Side-chain changes in a minibinder against a Microbacterium polymerase nucleotidyl transferase domain-containing protein

Target sequence: MTVATGLADEIGRDAARADALQRQARDLLLDATHRAAAAGMPQREIARIVRRSQPEVSRLLRQRPPGPLALRVSQQRQRMMDVLTKYGVTDARIFGSVATRTEGPASDIDLLIETQHVLSLGALSRLERELSTIVDSEVDVVPLRGLPDYARGRALAESVPL

Starting binder sequence: SRERDERELRRTHRLALAYARRIFRKFAPGIEAELRRALGGREAARAFERARRPFLRHFIQVRLDDARRRIAARR

Backbone model:
Amino acid sequence: MTVATGLADEIGRDAARADALQRQARDLLLDATHRAAAAGMPQREIARIVRRSQPEVSRLLRQRPPGPLALRVSQQRQRMMDVLTKYGVTDARIFGSVATRTEGPASDIDLLIETQHVLSLGALSRLERELSTIVDSEVDVVPLRGLPDYARGRALAESVPL
Amino acid sequence: SRERDERELRRTHRLALAYARRIFRKFAPGIEAELRRALGGREAARAFERARRPFLRHFIQVRLDDARRRIAARR
């Protein structure tokens, strides 16, 4: 099962990266559109500049834009993933205000992680510090292993893939 | 040594408790708000208190069990 499993893992990671890049592209456009509108730019002018239809610009303005932490996370995603992989993390998701697009000035970045084995508290602390350095903001890492069922379900329900 | 192992377990418990409290703080407002909407203030406060202690205990137990496994593997 080694060769087929290795290729399957590679394709899976490529697909996840492609999905993340699509989300980043949409968020960049959404953020730019909202900034232009907030500056008073008419929707027709926004559409011309961003090379989209006016109906698409209208739809974007009805959506909640990403906050600054969401944008920083998407920009640094691959560096974050490289560090997470180094610690044996098998899945990472964002939850909390970044995921729900309710960021405030005191918000931090909340990650849910799955690992093959329990990480020590020392490893968790080092992981949080490395990630915080990458995104220049406080990152709290929450292992799914260790959360009671109620809390795990709530966090997963609001979470989005990193 | 056995003394080192015992110090490690005590330190792990102290650190696990501090970490568990930080994690609970992230979930507490949502839990409290949901309980308040469902039960009313007095009942929600009691239900919230009942949820806190098992949350902390569960998290700590996972970390202590891991530390004990590592100690056993060294012996």

The site on this nucleotidyl transferase domain included a hydrophobic patch (V118, L121, L124, P143), an acidic stretch (D108, D110, E128, D140), and a largely nonpolar surface formed by F95 and residues G146 to A155. The 75-residue binder met it with two helices. Residues numbered 95 and above belong to the target, and lower numbers to the binder.

All structures and effects on binding came from a prediction model, with none measured in the laboratory. Each round was built on and compared with the reference, meaning the best design up to that point.

Round 1 combined T12→R and F55→L. On binder helix 1, T12 grazed target L121, while on helix 2, F55 lay against L147, P148 and A151. Under these changes, predicted affinity fell sharply, and both were discarded. R12 still only brushed L121, L55 retained just P148, and binder R63 lost its hydrogen bond to the R145 backbone. Reduced hydrophobic coverage at position 55 was a plausible cause, although neither change was tested alone.

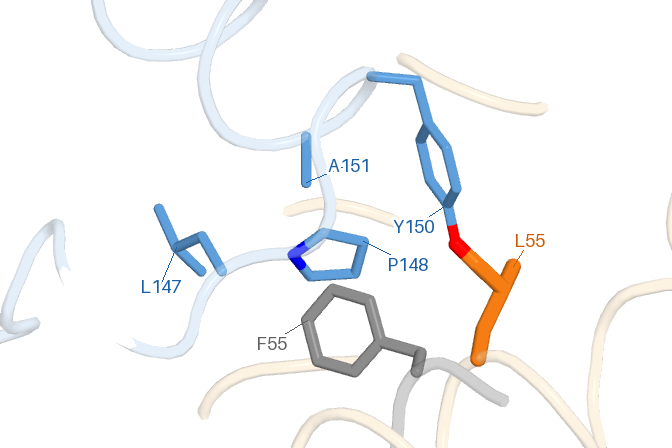
F55→L beside target L147, P148, Y150 and A151, with the old side chain gray, the new one orange and target residues blue. Each close-up shows one of several predicted models, with close polar atoms joined by dashes; the text follows the consensus of the predictions, so the two can differ.

Round 2 made A16→Q on helix 1, where the alanine had only slight contact with target L121. Following this change, the binder was predicted to bind much more weakly, and the reference stood. Q16 pressed against L121, while binder R63 lost contact with that leucine. The longer, polar side chain may have crowded a hydrophobic spot better suited to a small residue.

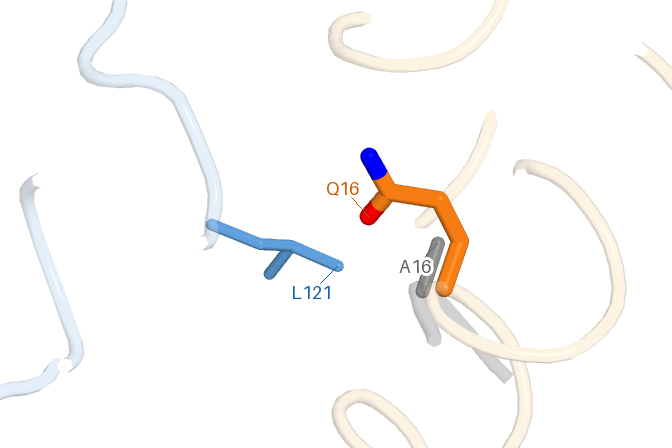
A16→Q beside target L121.

Round 3 paired G30→F with F59→Y. G30 on helix 1 skimmed target R154, and F59 on helix 2 rested on G146. With this pair, modelled binding deteriorated greatly, and neither change was kept. F30 reached F95 and R154, and Y59 stayed on G146, but binder F55 lost A151 and binder R37 came near the like-charged R154. The added bulk may have shifted the helices, though the responsible change could not be identified.

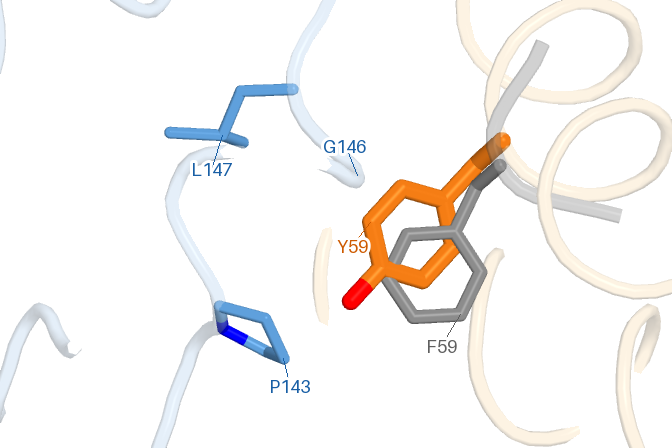
F59→Y with target P143, G146 and L147.

Round 4 introduced D66→G on helix 2, where the aspartate leaned on target V118. Under D66→G, computed affinity went down, so aspartate was retained. G66 made no lasting contact with the target. Glycine has no side chain to cover V118 and tends to destabilize helices, and either effect could have contributed.

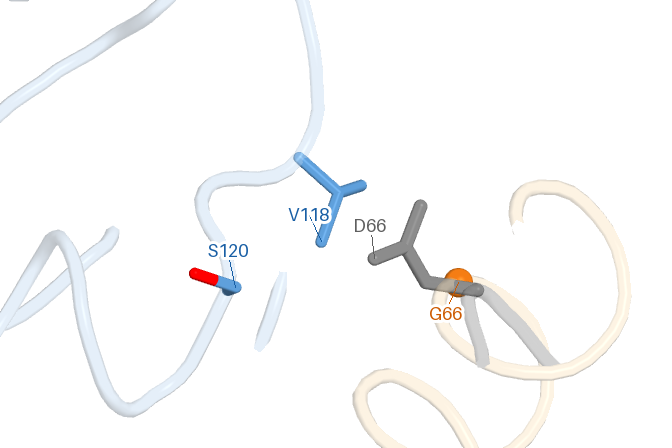
D66→G near target V118 and S120.

Round 5 tested F27→I on helix 1, replacing a ring that sat among target F95, L147, A151 and A155. Following F27→I, the binder was expected to bind about as strongly as before, and the reference was unchanged. I27 made only light contact with V142, L147 and A151, and binder E34 lost its salt bridge to R154, while binder K26 gained contact with F95. A smaller hydrophobic residue was apparently adequate here.

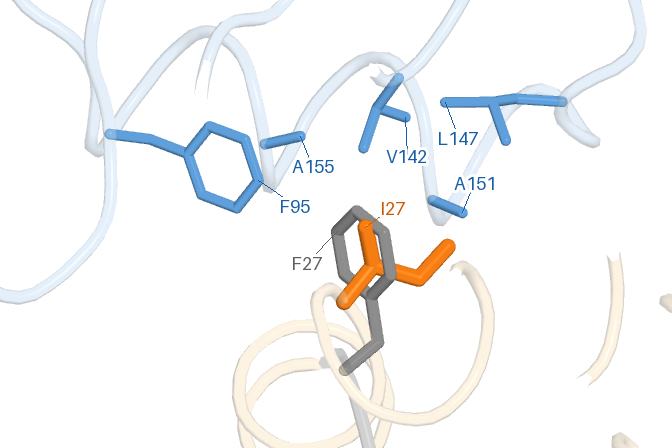
F27→I among target F95, V142, L147, A151 and A155.

Round 6 made R63→L on helix 2. The arginine lay against target L121 and P143 and hydrogen-bonded to the R145 backbone. With R63→L, predicted binding improved, and this design became the reference. L63 packed against L121 without the hydrogen bond or the P143 contact. A neutral side chain probably suited this hydrophobic patch better than a charged one, which is costly to withdraw from water.

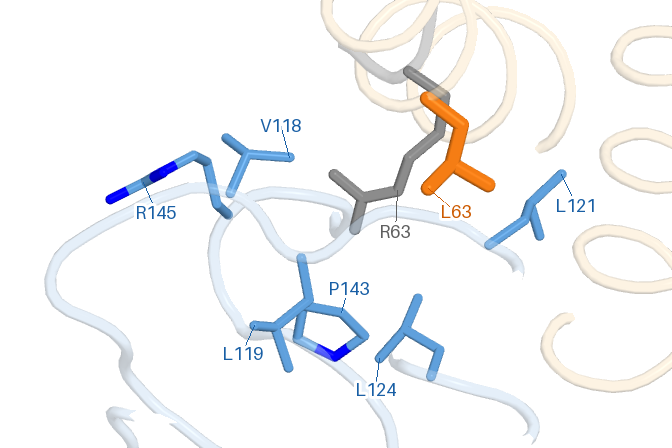
R63→L with target V118, L121, P143 and R145.

Round 7 introduced Y19→R on helix 1, where tyrosine covered target L121 and L124 and hydrogen-bonded to the V141 backbone. Under Y19→R, modelled affinity went up, and the change was carried forward alongside L63. R19 kept the L124 contact, hydrogen-bonded to S125 and formed a salt bridge with E128. Arginine seemed to fit this boundary between nonpolar and acidic surfaces, with its aliphatic stem on the leucine and its charged tip at the glutamate.

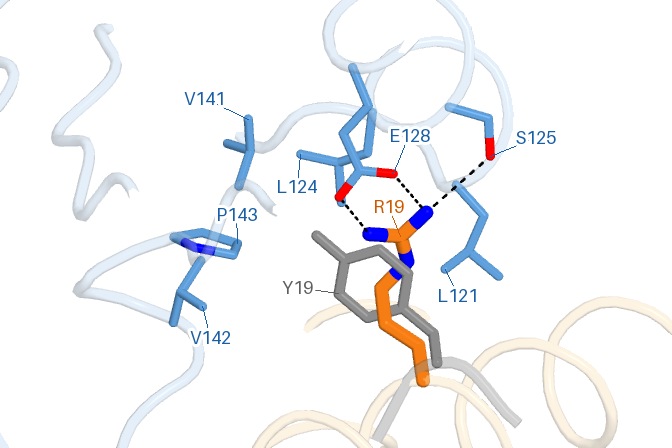
Y19→R with target L121, L124, S125, E128 and V141.

Round 8 combined F27→W and G30→D on helix 1. F27 contacted target F95, L147 and A155, and G30 lay at the fringe of R154. Following these changes, the binder was predicted to bind far more weakly, and both were dropped. W27 kept the same partners, but D30 sat near the like-charged E158, and binder K26 no longer packed against F95 or D140. Charge repulsion, crowding by the larger ring, or both could have been responsible.

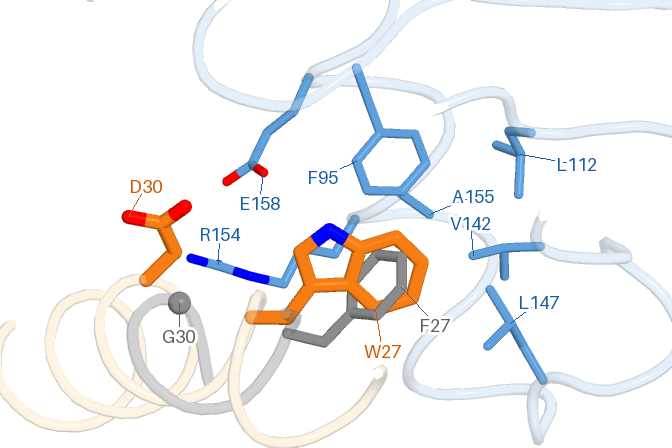
F27→W and G30→D with target F95, L147, R154, A155 and E158.

Round 9 tested I31→V on helix 1, where isoleucine lightly touched target Y150. With I31→V, computed binding deteriorated, and isoleucine stayed. V31 made similarly faint contact with Y150 and also with R154. The contacts did not explain the loss, although valine is shorter and less favorable in a helix.

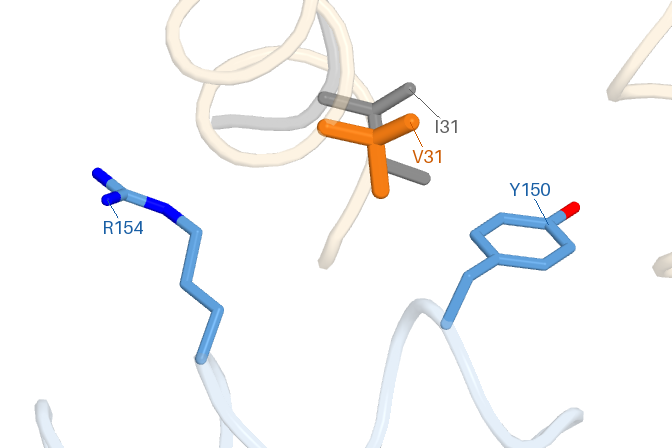
I31→V near target Y150 and R154.

Round 10 made F27→H, replacing the phenyl ring set against target F95, L147 and A155. Under F27→H, predicted affinity declined, and the change was rejected. H27 held on to F95 alone, and binder K26 lost its contact there. Since isoleucine had been tolerated, the polarity of histidine in a nonpolar hollow was a likelier cause than its smaller size.

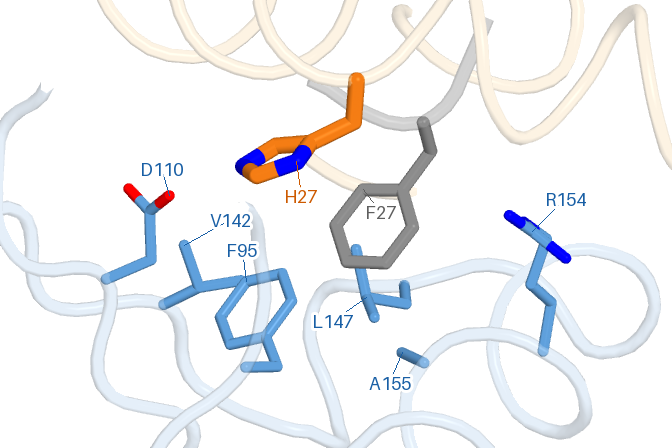
F27→H with target F95, V142, L147 and A155.

Round 11 introduced D66→S at the helix 2 position resting on target V118. Following D66→S, the binder was modelled to bind about as well as before, so the reference remained. S66 preserved the V118 contact and added a hydrogen bond to its backbone. Together with the glycine result, this suggested that having a side chain here mattered more than having a negative charge.

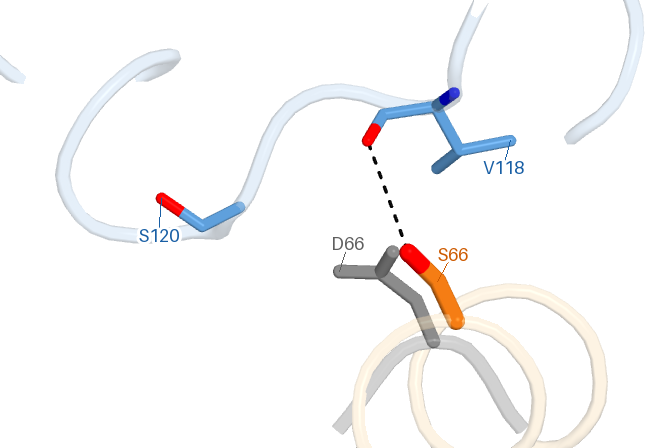
D66→S near target V118 and S120.

Round 12 tested R22→H on helix 1, where arginine formed salt bridges with target E128 and D140. With R22→H, predicted binding held steady, and the change was not adopted. H22 lay against D140 and hydrogen-bonded to it. That interaction may have offset the lost salt bridges, particularly as binder R19 still paired with E128.

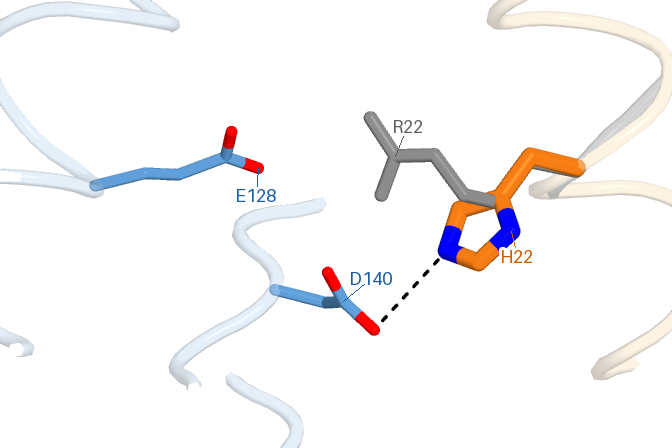
R22→H with target E128 and D140.

Round 13 made F27→L in the hollow lined by target F95, L147 and A155. Under F27→L, computed affinity stayed about level, and phenylalanine remained in the reference. L27 reached the same residues that the ring had. This supported the inference that the position needed hydrophobic character but did not require an aromatic group.

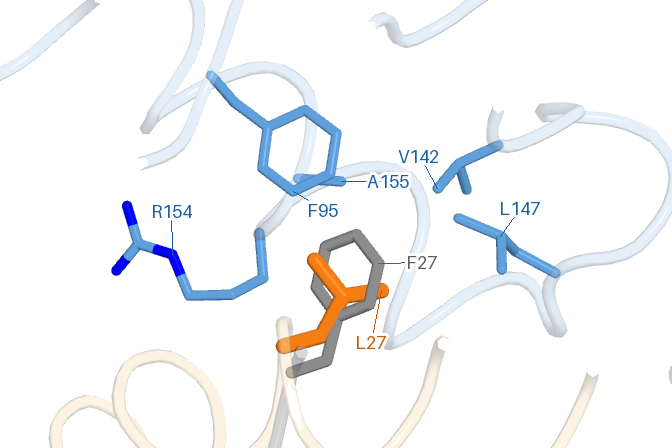
F27→L with target F95, V142, L147 and A155.

Round 14 paired P54→I with L63→M on helix 2. P54 had no persistent target contact, and L63 lay against target S120 and L121. Following these changes, the binder was predicted to bind more strongly, and both entered the reference. I54 packed against Y150, and M63 spanned V118 and L121. Elsewhere on the binder, A51 gained contact with Y150, F55 with A151 and F59 with L121. Broader hydrophobic coverage and removal of a proline from the helix could each have helped, but the two changes were not separated.

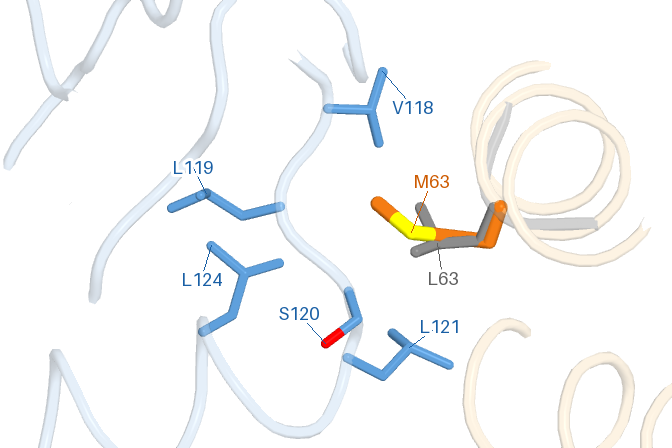
L63→M with target V118, S120, L121 and L124.

Round 15 introduced V62→P on helix 2, where valine touched target V118. With V62→P, modelled binding deteriorated, and valine was kept. P62 still met V118, but binder F59, one turn away, lost L121 and P143. Proline cannot donate the backbone hydrogen bond that a helix needs, so it may have distorted this segment.

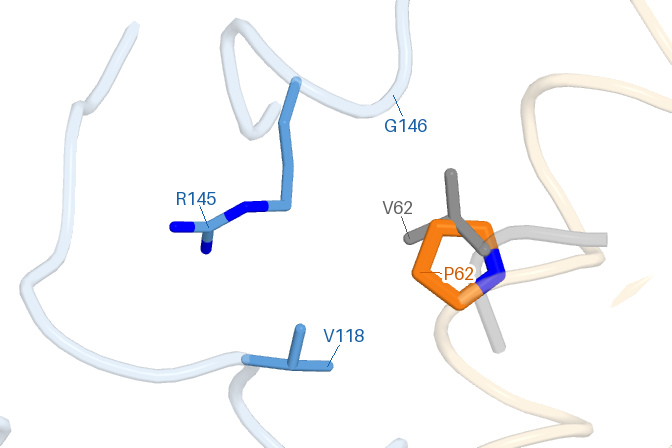
V62→P with target V118, R145 and G146.

Round 16 combined T12→V and M63→Q. T12 on helix 1 grazed target L121, and M63 on helix 2 covered V118 and L121. Under this pair, expected affinity held steady, and neither change was carried forward. V12 remained peripheral, while Q63 packed against L121 and hydrogen-bonded to the backbones of L119 and L121. Those bonds may have compensated for the lost V118 contact, suggesting that a neutral polar residue could serve here if it found partners.

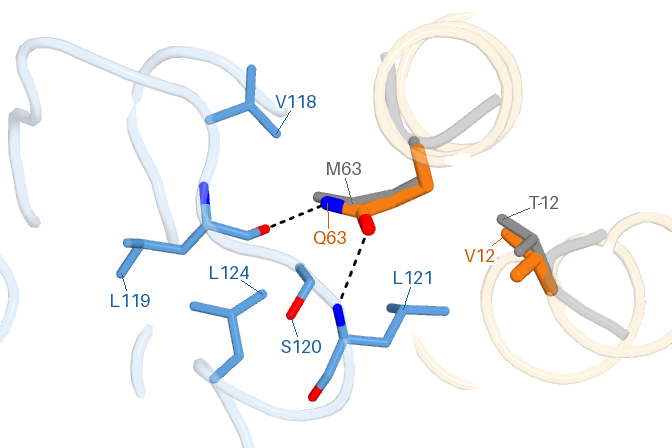
M63→Q and T12→V with target V118, L119, S120 and L121.

Round 17 tested L15→N on helix 1, where leucine only brushed target L121. Following L15→N, the binder was predicted to bind about as strongly as the reference, which was retained. N15 made equally slight contact, and binder K26 lost its salt bridge with D108. Position 15 appeared too peripheral for its polarity to matter much.

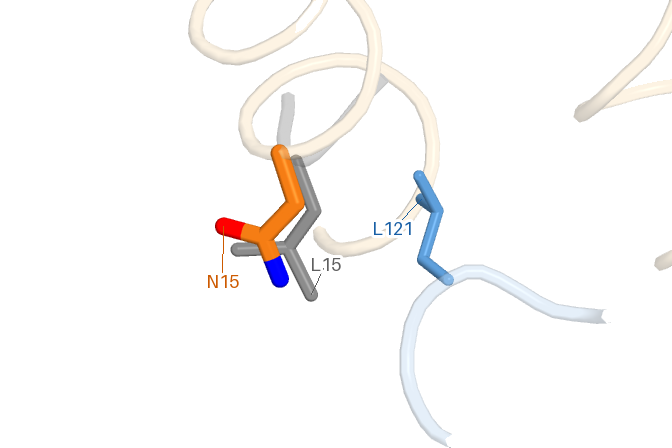
L15→N beside target L121.

Round 18 made R70→H on helix 2, where arginine had glancing contact with target S120. With R70→H, computed binding was essentially unchanged, and arginine stayed. H70 had no stable contact with the target, consistent with a position that contributed little.

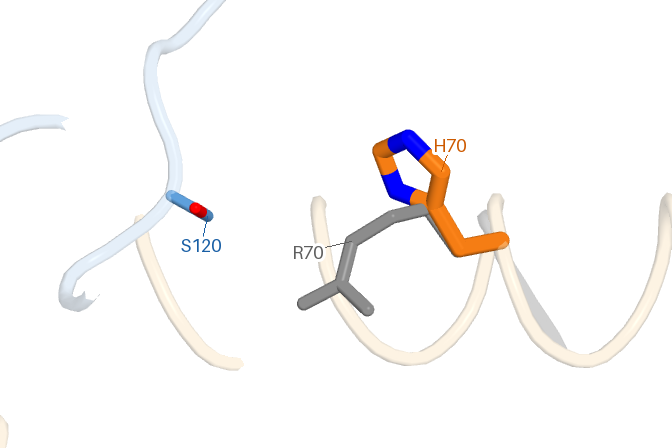
R70→H near target S120.

The best design overall came from round 14 and differed from the start by Y19→R, P54→I and R63→M, the last reached by way of leucine. It was predicted to bind far better than the starting binder, and its interface was modelled with confidence.

Final binder sequence: SRERDERELRRTHRLALARARRIFRKFAPGIEAELRRALGGREAARAFERARRIFLRHFIQVMLDDARRRIAARR

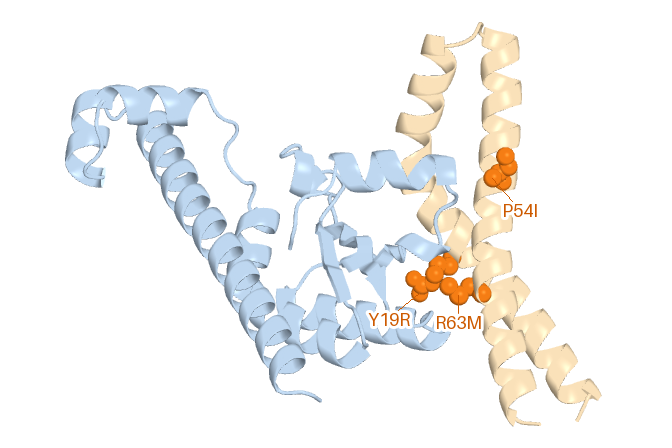
The final complex, with the target pale blue, the binder pale orange and side chains that differ from the start as orange spheres.

The predictions favored a binder that placed positive charge along the target's acidic stretch and mostly hydrophobic side chains elsewhere. On helix 1, arginine at 19 linked L124, S125 and E128, arginine or histidine at 22 engaged D140, and K26, though never varied, paired with D108, D110 and D140. I23 covered V142, phenylalanine, leucine or isoleucine suited position 27, and isoleucine was preferred to valine at 31. On helix 2, I54, F55 and H58 covered the segment from G146 to A151, while F59, V62 and M63 met the patch formed by V118, L121 and P143. Position 63 favored a neutral side chain, position 66 accepted aspartate or serine, and positions 15 and 70 tolerated the replacements tried.

The predictions argued against glutamine at 16, histidine at 27, proline at 62, arginine at 63 and glycine at 66. Leucine at 55 and a bulky or acidic residue at 30 also appeared in designs with much weaker predicted binding, but each came with a second change, so those cautions were less certain.